# Reshaping a nanobody against a Burkholderia cupin protein

A tryptophan in a loop near the end of the chain marks this site on a cupin domain-containing protein from Burkholderia. The site also includes strands bearing arginines, glutamates and aromatic rings. The binder is a nanobody, and every structure and effect on binding described here is a computed estimate, untested by experiment.

Target sequence: MQIVDVLGIAGQIDVRYFNRVVARSGDQVVRMSVMTEPFGWHRHDNADEVFVGIDGTLVLEVLEGDAVACVRLQRGQLATVPRGTVHRTRPEGGRSVNLTVESADASTEWCDGPAT

Starting nanobody: EVQLVESGGGLVQPGGSLRLSCAASGFTFEFYEMSWVRQAPGKGLEWIGRIEFLDYTEYNPSLESLVTISRDNSKNTLYLQMNSLRAEDTATYYCARDLGGGAAGDLSFLDYWGQGTTVTVSS

Predicted starting complex, target first:
């Protein structure tokens, strides 16, 4: 059993975007992200993705038809992005820390964002 | 200053084996995922695989049976073991620090790269 100090790791990160595995459970992987810039529009056709807010505010943008829905995840809040859903993430206020949970074999397809 | 230095390349006969090393410095090595990438002469970049937390690995399916990635966090060193080498494995091999944002084969999240070490498979 190994303790992973997500906030301790995040406090040492000075790159624009940082992501790594922090745990595994069966075929699911838990990753952490630290970001100061947006992550691009994409989708996972074969996996749902759970986002968990850890520090700062993560803005989760989801493409619903022609519109973008925004969800703000603060510490202790979580949301699931269903498979096939085009989405991206960005920090609000300059920096965010979150976890994700998804299948270890999740594929990523980079997408165009909204038309306008 | 982040530095990655590959070594261990050279001439090897078909069917042979080779282990490449990548010495890392200037960052907390164990915090980051690490990838190997290769480029055959006249070809594009081909992602080989990555190593992550607890030394779990993910490989390019076309290379999975031929390669093994490992690392030694106490030595800040990443390794690529290659077996049953073929002429088509002739390439320059790079290690890269992986920011973890990409799926298998996505090179856009490799922020620092070594200079590469050349492997030639020829009789």
């Amino acid at each position: 059993m190994q303790i992973v100090d997500v906030l301790g790791i995040a406090g040492q990160i000075d790159v624009r975007y940082f992501n790594r595995v922090v745990a595994r459970s069966g075929d699911q992987v838990v990753r952490m992200s630290v970001m100061t810039e947006p992550f691009g529009w994409h989708r996972h056709d074969n996996a749902d993705e759970v986002f968990v807010g850890i520090d700062g505010t993560l803005v989760l943008e989801v493409l619903e038809g022609d519109a973008v829905a925004c969800v703000r995840l603060q510490r202790g809040q979580l949301a699931t992005v269903p498979r096939g859903t085009v989405h991206r993430t960005r920090p609000e206020g300059g920096r965010s820390v979150n976890l994700t949970v998804e299948s270890a074999d999740a594929s990523t397809e980079w997408c165009d964002g909204p038309a306008t | 200053e982040v530095q990655l230095v590959e070594s261990g390349g050279g001439l090897v006969q078909p069917g042979g084996s080779l282990r490449l090393s990548c010495a890392a410095s200037g960052f907390t090595f164990e915090f980051y995922e690490m990838s190997w990438v290769r480029q055959a002469p006249g070809k594009g970049l081909e992602w080989i695989g990555r190593i992550e937390f607890l030394d779990y690995t993910e490989y390019n399916p076309s290379l999975e049976s031929l390669v093994t990635i490992s690392r030694d966090n106490s030595k800040n060193t990443l390794y690529l073991q290659m077996n049953s080498l073929r002429a088509e494995d002739t390439a320059t091999y790079y290690c890269a620090r992986d920011l973890g944002g990409g799926a298998a084969g996505d090179l856009s999240f490799l922020d620092y790269w070594g200079q590469g070490t050349t492997v030639t498979v020829s009789s």

Residues are numbered sequentially along each chain, without an antibody numbering scheme. Each mutant is made from the best design so far, called the parent, and compared with it.

1. F31Q/F53V/A103P changes all three binding loops. In CDR1, F31 rests against target I9 and Q12; in CDR2, F53 covers target V4, V21 and V22; in CDR3, A103 grazes target T108. The mutant is predicted to be a stronger hit and becomes the parent. Q31 keeps target I9 and hydrogen-bonds to target R20, which V53 also touches. P103 lies against target T108 and W110, and binder E52 gains a salt bridge to target R31. An amide suits an arginine neighbor, and proline may steady the loop, but no swap can be credited alone.

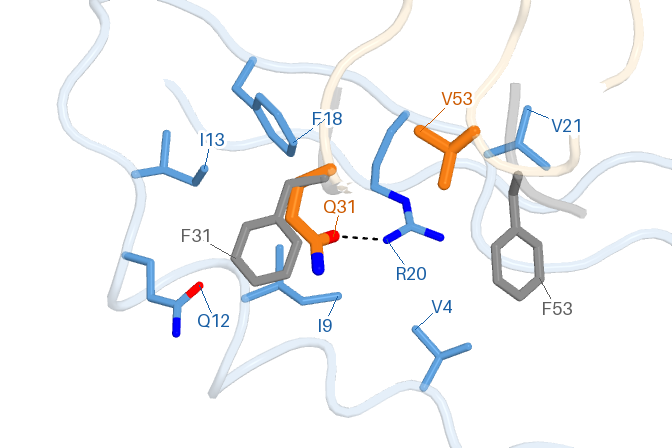
F31Q/F53V is shown near target I9, Q12, R20 and V21, with old side chains gray, new ones orange and target residues blue. Each close-up shows one of several predicted models, with close polar atoms joined by dashes; the description keeps to bonds found in a majority of the models.

2. Q31I/D106R replaces the glutamine touching target I9 and R20, and a CDR3 aspartate hydrogen-bonded to target W110. The swaps leave an equally good binder in the model, and the parent stays. I31 meets target Q12 and bonds to R20 through its backbone, while R106 finds no lasting partner. New hydrogen bonds, including binder T28 to target Q12, may offset lost salt bridges to target R31.

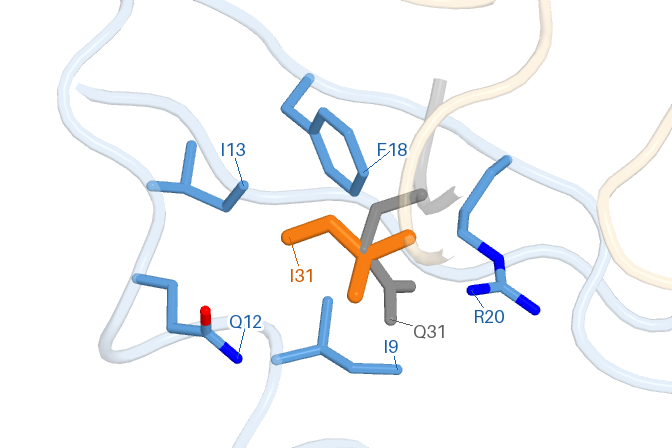
Q31I is shown with target I9, Q12 and R20.

3. L54D/G102K alters a CDR2 leucine resting on target V21 and a CDR3 glycine with no steady contact. This interface is predicted to bind better, and both swaps are carried forward. D54 still touches target V21 and adds a salt bridge to target R24, while K102 pairs with target E49 and E102. Each new charge meets its opposite, a plausible source of the gain.

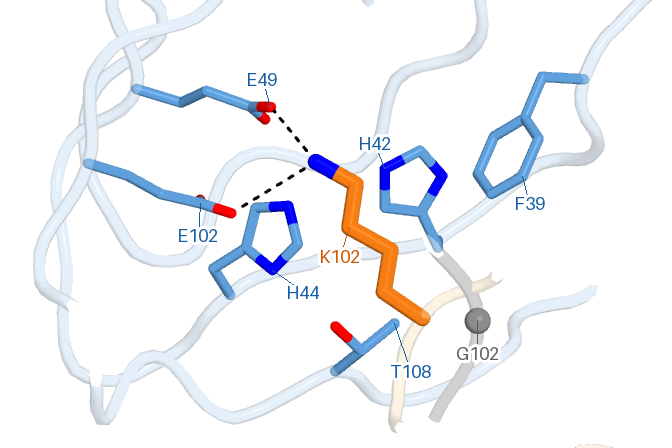
G102K is shown with target H44, E49, E102 and T108.

4. Y32S/F109A removes the CDR1 ring that meets target F18 and the CDR3 ring that meets target Y17, F39 and W110. The mutant is a far weaker predicted hit, and the parent stays. It cannot be placed reliably on the target, so its contacts are unknown. Small side chains probably cannot replace so much aromatic surface, though either swap could be responsible.

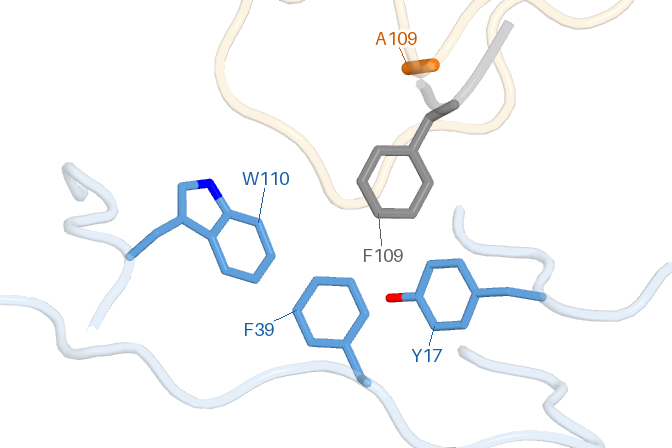
F109A is shown with target Y17, F39 and W110.

5. Q31G/E33Q acts on CDR1, where Q31 touches target I9 and R20, and E33 bonds to the target V21 backbone and pairs with target R31. The swaps leave predicted binding about equal and are not kept. G31 only brushes the target, while Q33 leans on target R20 and bonds to the N19 backbone. Neither the glutamine at binder position 31 nor the charge at 33 seems essential.

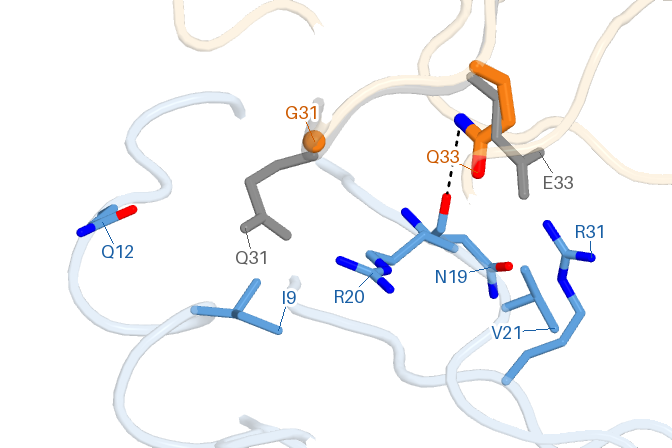
Q31G/E33Q is shown with target I9, N19, R20, V21 and R31.

6. Y32T/Y56F changes the tyrosines lying against target F18 and, from CDR2, target R24. The modeled interface binds far worse, so the parent stays. F56 keeps its contact with target R24, but T32 scarcely reaches target F18. That points to the lost ring at binder position 32, although the pair does not isolate it.

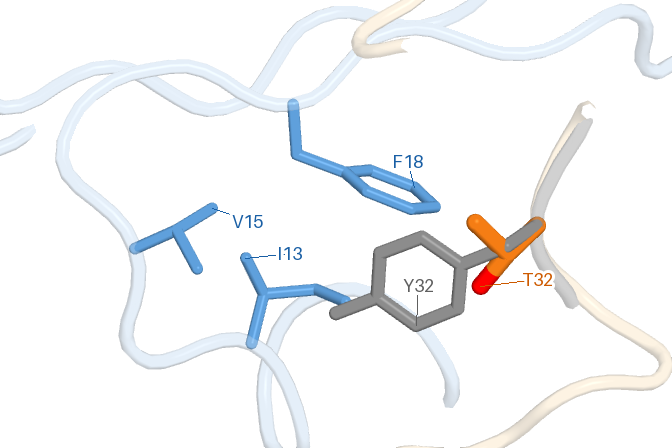
Y32T is shown with target I13, V15 and F18.

7. E33L replaces the glutamate that bonds to the target V21 backbone and pairs with target R31. The mutant is a stronger predicted hit and becomes the parent. L33 lies against target R20, and binder E52 takes over the V21 backbone bond while giving up its salt bridge to target R24. Binder R50 also no longer sits close to the like charge of target R31. Arginine has a hydrocarbon stem as well as a charged tip, so leucine may suit R20, and reduced repulsion may help too.

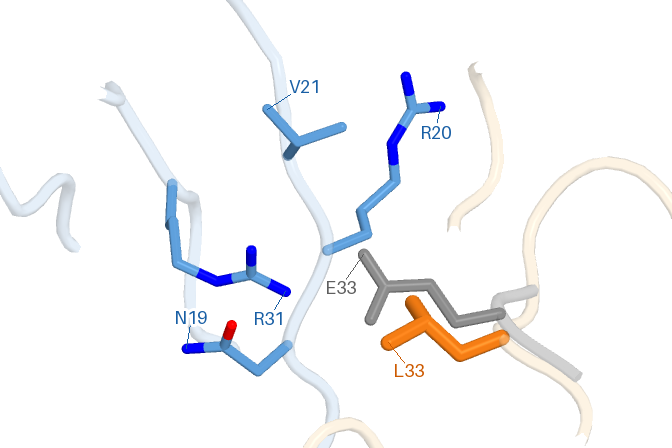
E33L is shown with target R20, V21 and R31.

8. Y32I puts a branched aliphatic side chain in place of the ring touching target F18. The swap leaves a weaker predicted binder and is dropped. I32 still contacts target F18, but binder R50 again approaches target R31. Together with the serine and threonine mutants, this suggests that the position prefers a broad aromatic ring, and that hydrophobicity alone is not enough.

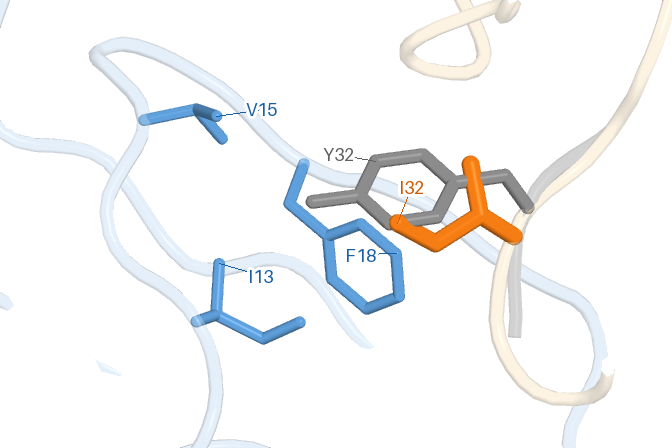
Y32I is shown with target I13, V15 and F18.

9. F109Y adds a hydroxyl to the ring set against target Y17 and F39. The interface is predicted to bind no differently, and the parent stays. Y109 keeps those partners and also reaches target R16. The ring appears to do the work, with room beside it for a hydroxyl.

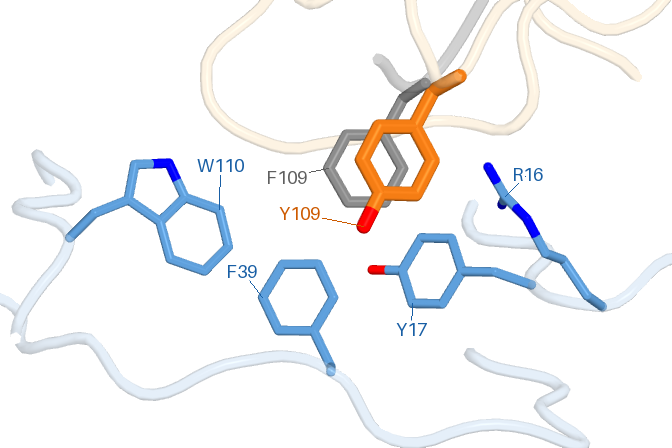
F109Y is shown with target R16, Y17 and F39.

10. L33F/E52N enlarges the leucine on target R20 and neutralizes the CDR2 glutamate that engages target V21 and R31. The mutant is computed to be a far weaker hit and is set aside. No dependable bound arrangement emerges, so contacts cannot explain the result. Crowding by phenylalanine and loss of the salt bridge are both possible causes.

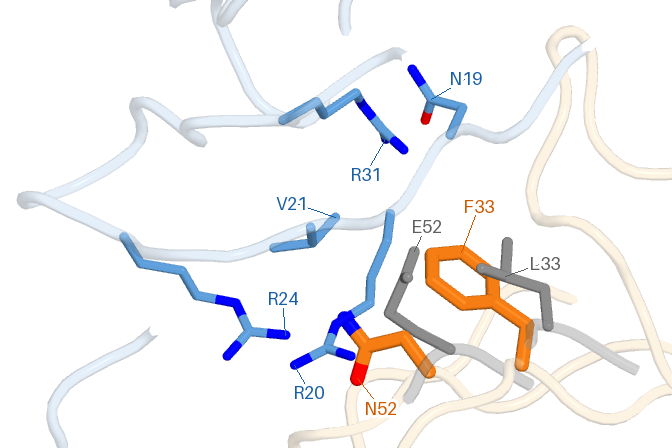
L33F/E52N is shown with target R20, V21, R24 and R31.

11. P103L/F109D changes the proline beside target T108 and the ring on target Y17 and F39. The swaps leave a weaker binder in the model, and the parent stays. L103 touches target T108 and W110, and binder K102 settles against target F39 and H44, but D109 merely grazes target R16. Losing the aromatic contact probably outweighs these additions, since a carboxylate is a poor partner for nonpolar ring faces.

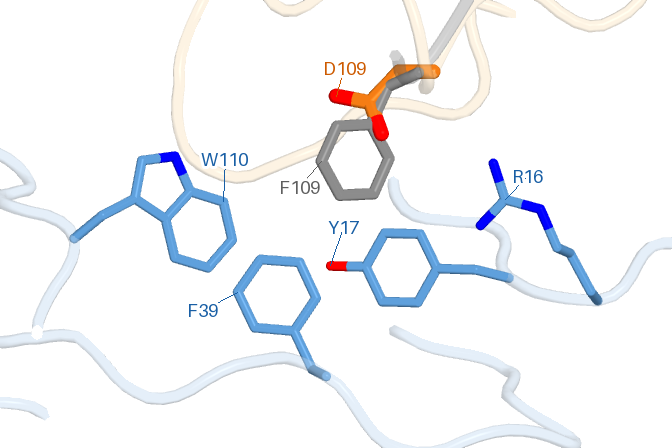
F109D is shown with target R16, Y17 and F39.

12. D54M/S108Y/F109V replaces the aspartate at target V21 and R24, a CDR3 serine whose backbone bonds to target R16, and the ring on target Y17 and F39. The interface is predicted to bind far worse, and none of the swaps is kept. M54 touches target V21 and V22 but cannot form the salt bridge. Y108 retains the backbone bond and leans on target R16, while V109 has no stable contact. The missing charge and the missing ring may both contribute.

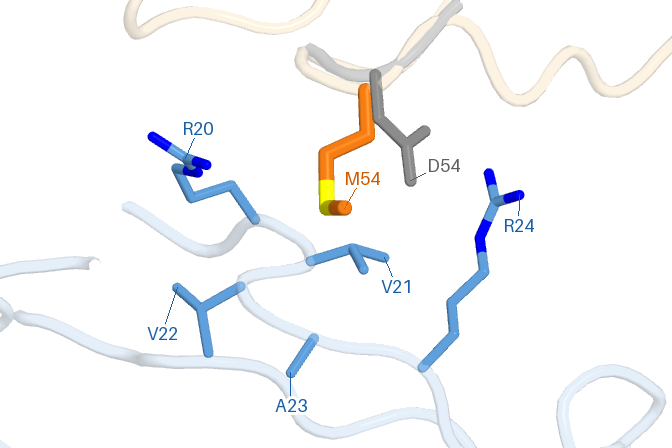
D54M is shown with target V21, V22 and R24.

13. Y32F/F109G takes the hydroxyl from the tyrosine on target F18 and removes the side chain facing target Y17 and F39. The mutant is a far weaker predicted hit, so the parent stays. The nanobody shifts on the target: F32 now meets target I9, Q12 and I13, G109 holds nothing steadily, and binder E52 loses its bonds to target V21 and R31. A lost CDR3 anchor could explain the movement, though this pair cannot exclude a role for Y32F.

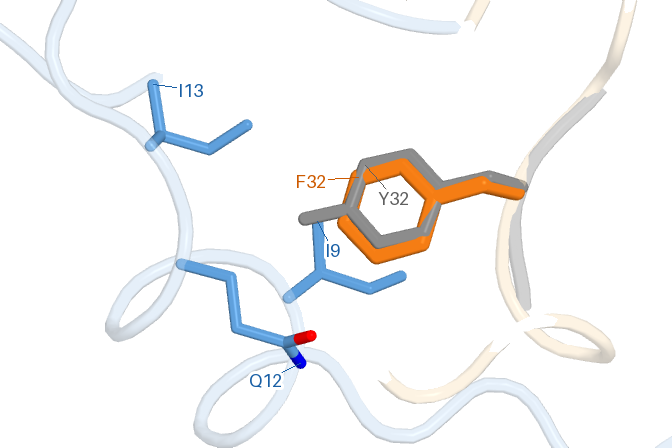
Y32F is shown with target I9, Q12 and I13, with the old binder laid onto the new pose.

14. E52D shortens the acid that touches target V21, bonds to its backbone and pairs with target R31. The swap leaves an equally good predicted binder and is not adopted. D52 makes the same contacts, which suggests that the carboxylate matters more than its exact reach.

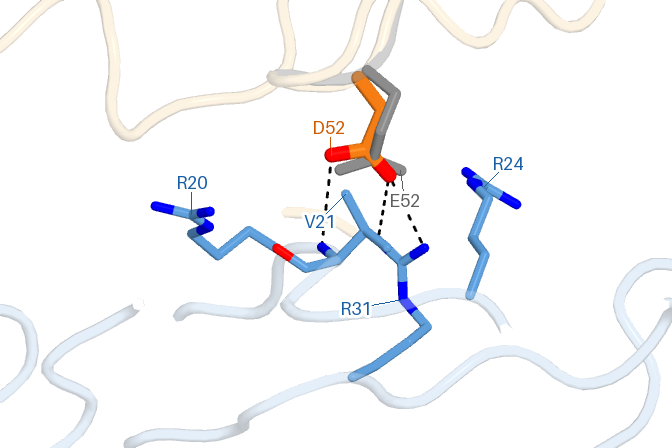
E52D is shown with target V21, R24 and R31.

15. Y32F/K102H changes the tyrosine on target F18 and the lysine that pairs with target E49 and E102 and contacts target T108 and W110. The modeled interface binds about as well, and the parent stays. F32 meets target I13 and F18, while H102 rests against target R31 and T108 without the salt bridges. The tyrosine hydroxyl looks dispensable, making F109G the likelier cause in mutant 13. The lysine's charge pairing also seems replaceable, perhaps by histidine's packing.

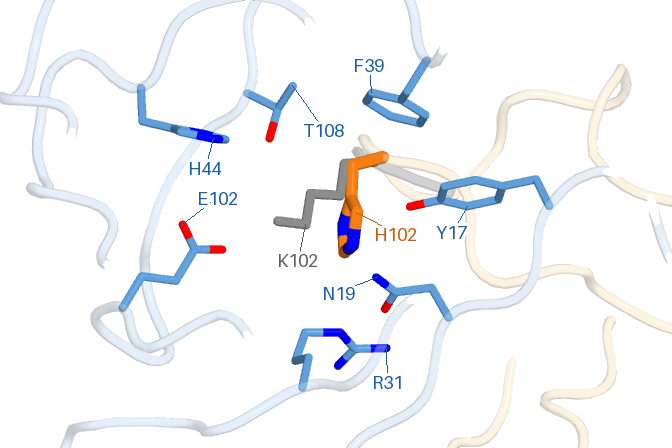
K102H is shown with target R31, E102 and T108.

16. V53N/L99R alters the valine on target R20 and a CDR3 leucine that lies on target V15 and Y17 and bonds backbone to backbone with target N19. The mutant is predicted to be a far weaker hit and is dropped. N53 keeps target R20 and bonds to the V21 backbone, while binder E52 loses its hold on V21. R99 keeps target V15 and N19, but trades packing against Y17 for a bond to its backbone and comes close to positively charged target R16. Repulsion there, or the disturbance in CDR2, may cost more than the new hydrogen bonds return.

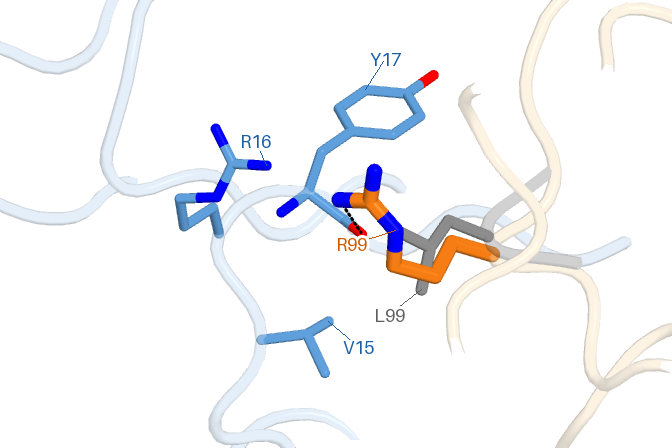
L99R is shown with target V15, R16 and Y17.

17. D54L restores the starting leucine in place of the aspartate that touches target V21 and pairs with target R24. The swap leaves a weaker predicted binder, and the parent stays. L54 only skims target V21, the salt bridge is gone, and binder R50 moves close to target R31. This single reversal supports the inference that L54D contributes to the gain in mutant 3.

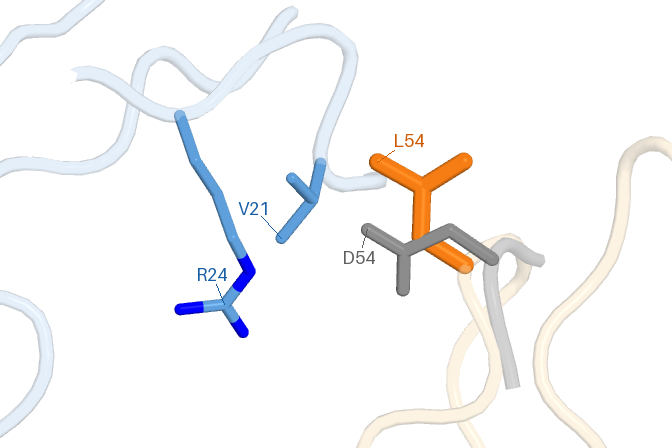
D54L is shown with target V21 and R24.

The best design overall is mutant 7, which carries F31Q/E33L/F53V/L54D/G102K/A103P. It is predicted to bind far better than the starting nanobody, with a confidently modeled interface.

Final nanobody: EVQLVESGGGLVQPGGSLRLSCAASGFTFEQYLMSWVRQAPGKGLEWIGRIEVDDYTEYNPSLESLVTISRDNSKNTLYLQMNSLRAEDTATYYCARDLGGKPAGDLSFLDYWGQGTTVTVSS

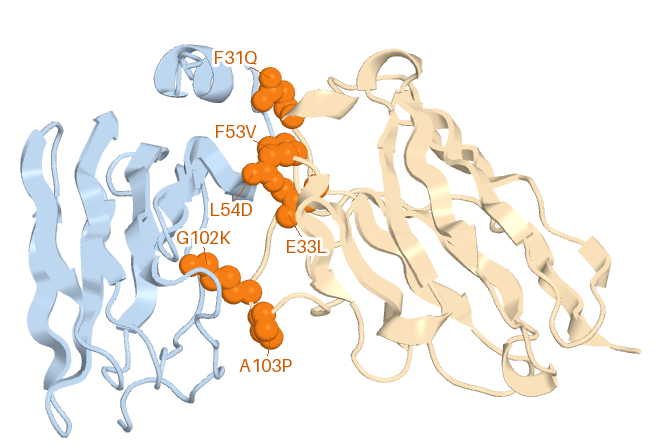
The whole final complex is shown with the target pale blue, the binder pale orange and the side chains that differ from the start as orange spheres.

Against this target, the predictions favor aromatic rings at binder positions 32 and 109, the first facing target F18 and the second target Y17 and F39. Phenylalanine or tyrosine serves at either. They also favor acids in CDR2: aspartate at 54 for target R24, and glutamate or aspartate at 52 for target R31 and the V21 backbone. Beside target R20, leucine at binder position 33 does better than glutamate, so an acid is not always the best choice near arginines.

Binder Q31, V53, K102 and P103 belong to favorable combinations, but their separate contributions are unresolved, and positions 31 and 102 tolerate alternatives. Binder L99 supplies nonpolar contact with target V15 and Y17. The predictions argue most clearly against removing either aromatic ring or the acid at binder position 54. With less certainty, because the swaps come in pairs, they also discourage extra bulk at 33 combined with a neutral 52, and asparagine at 53 combined with a positive charge at 99, next to target R16.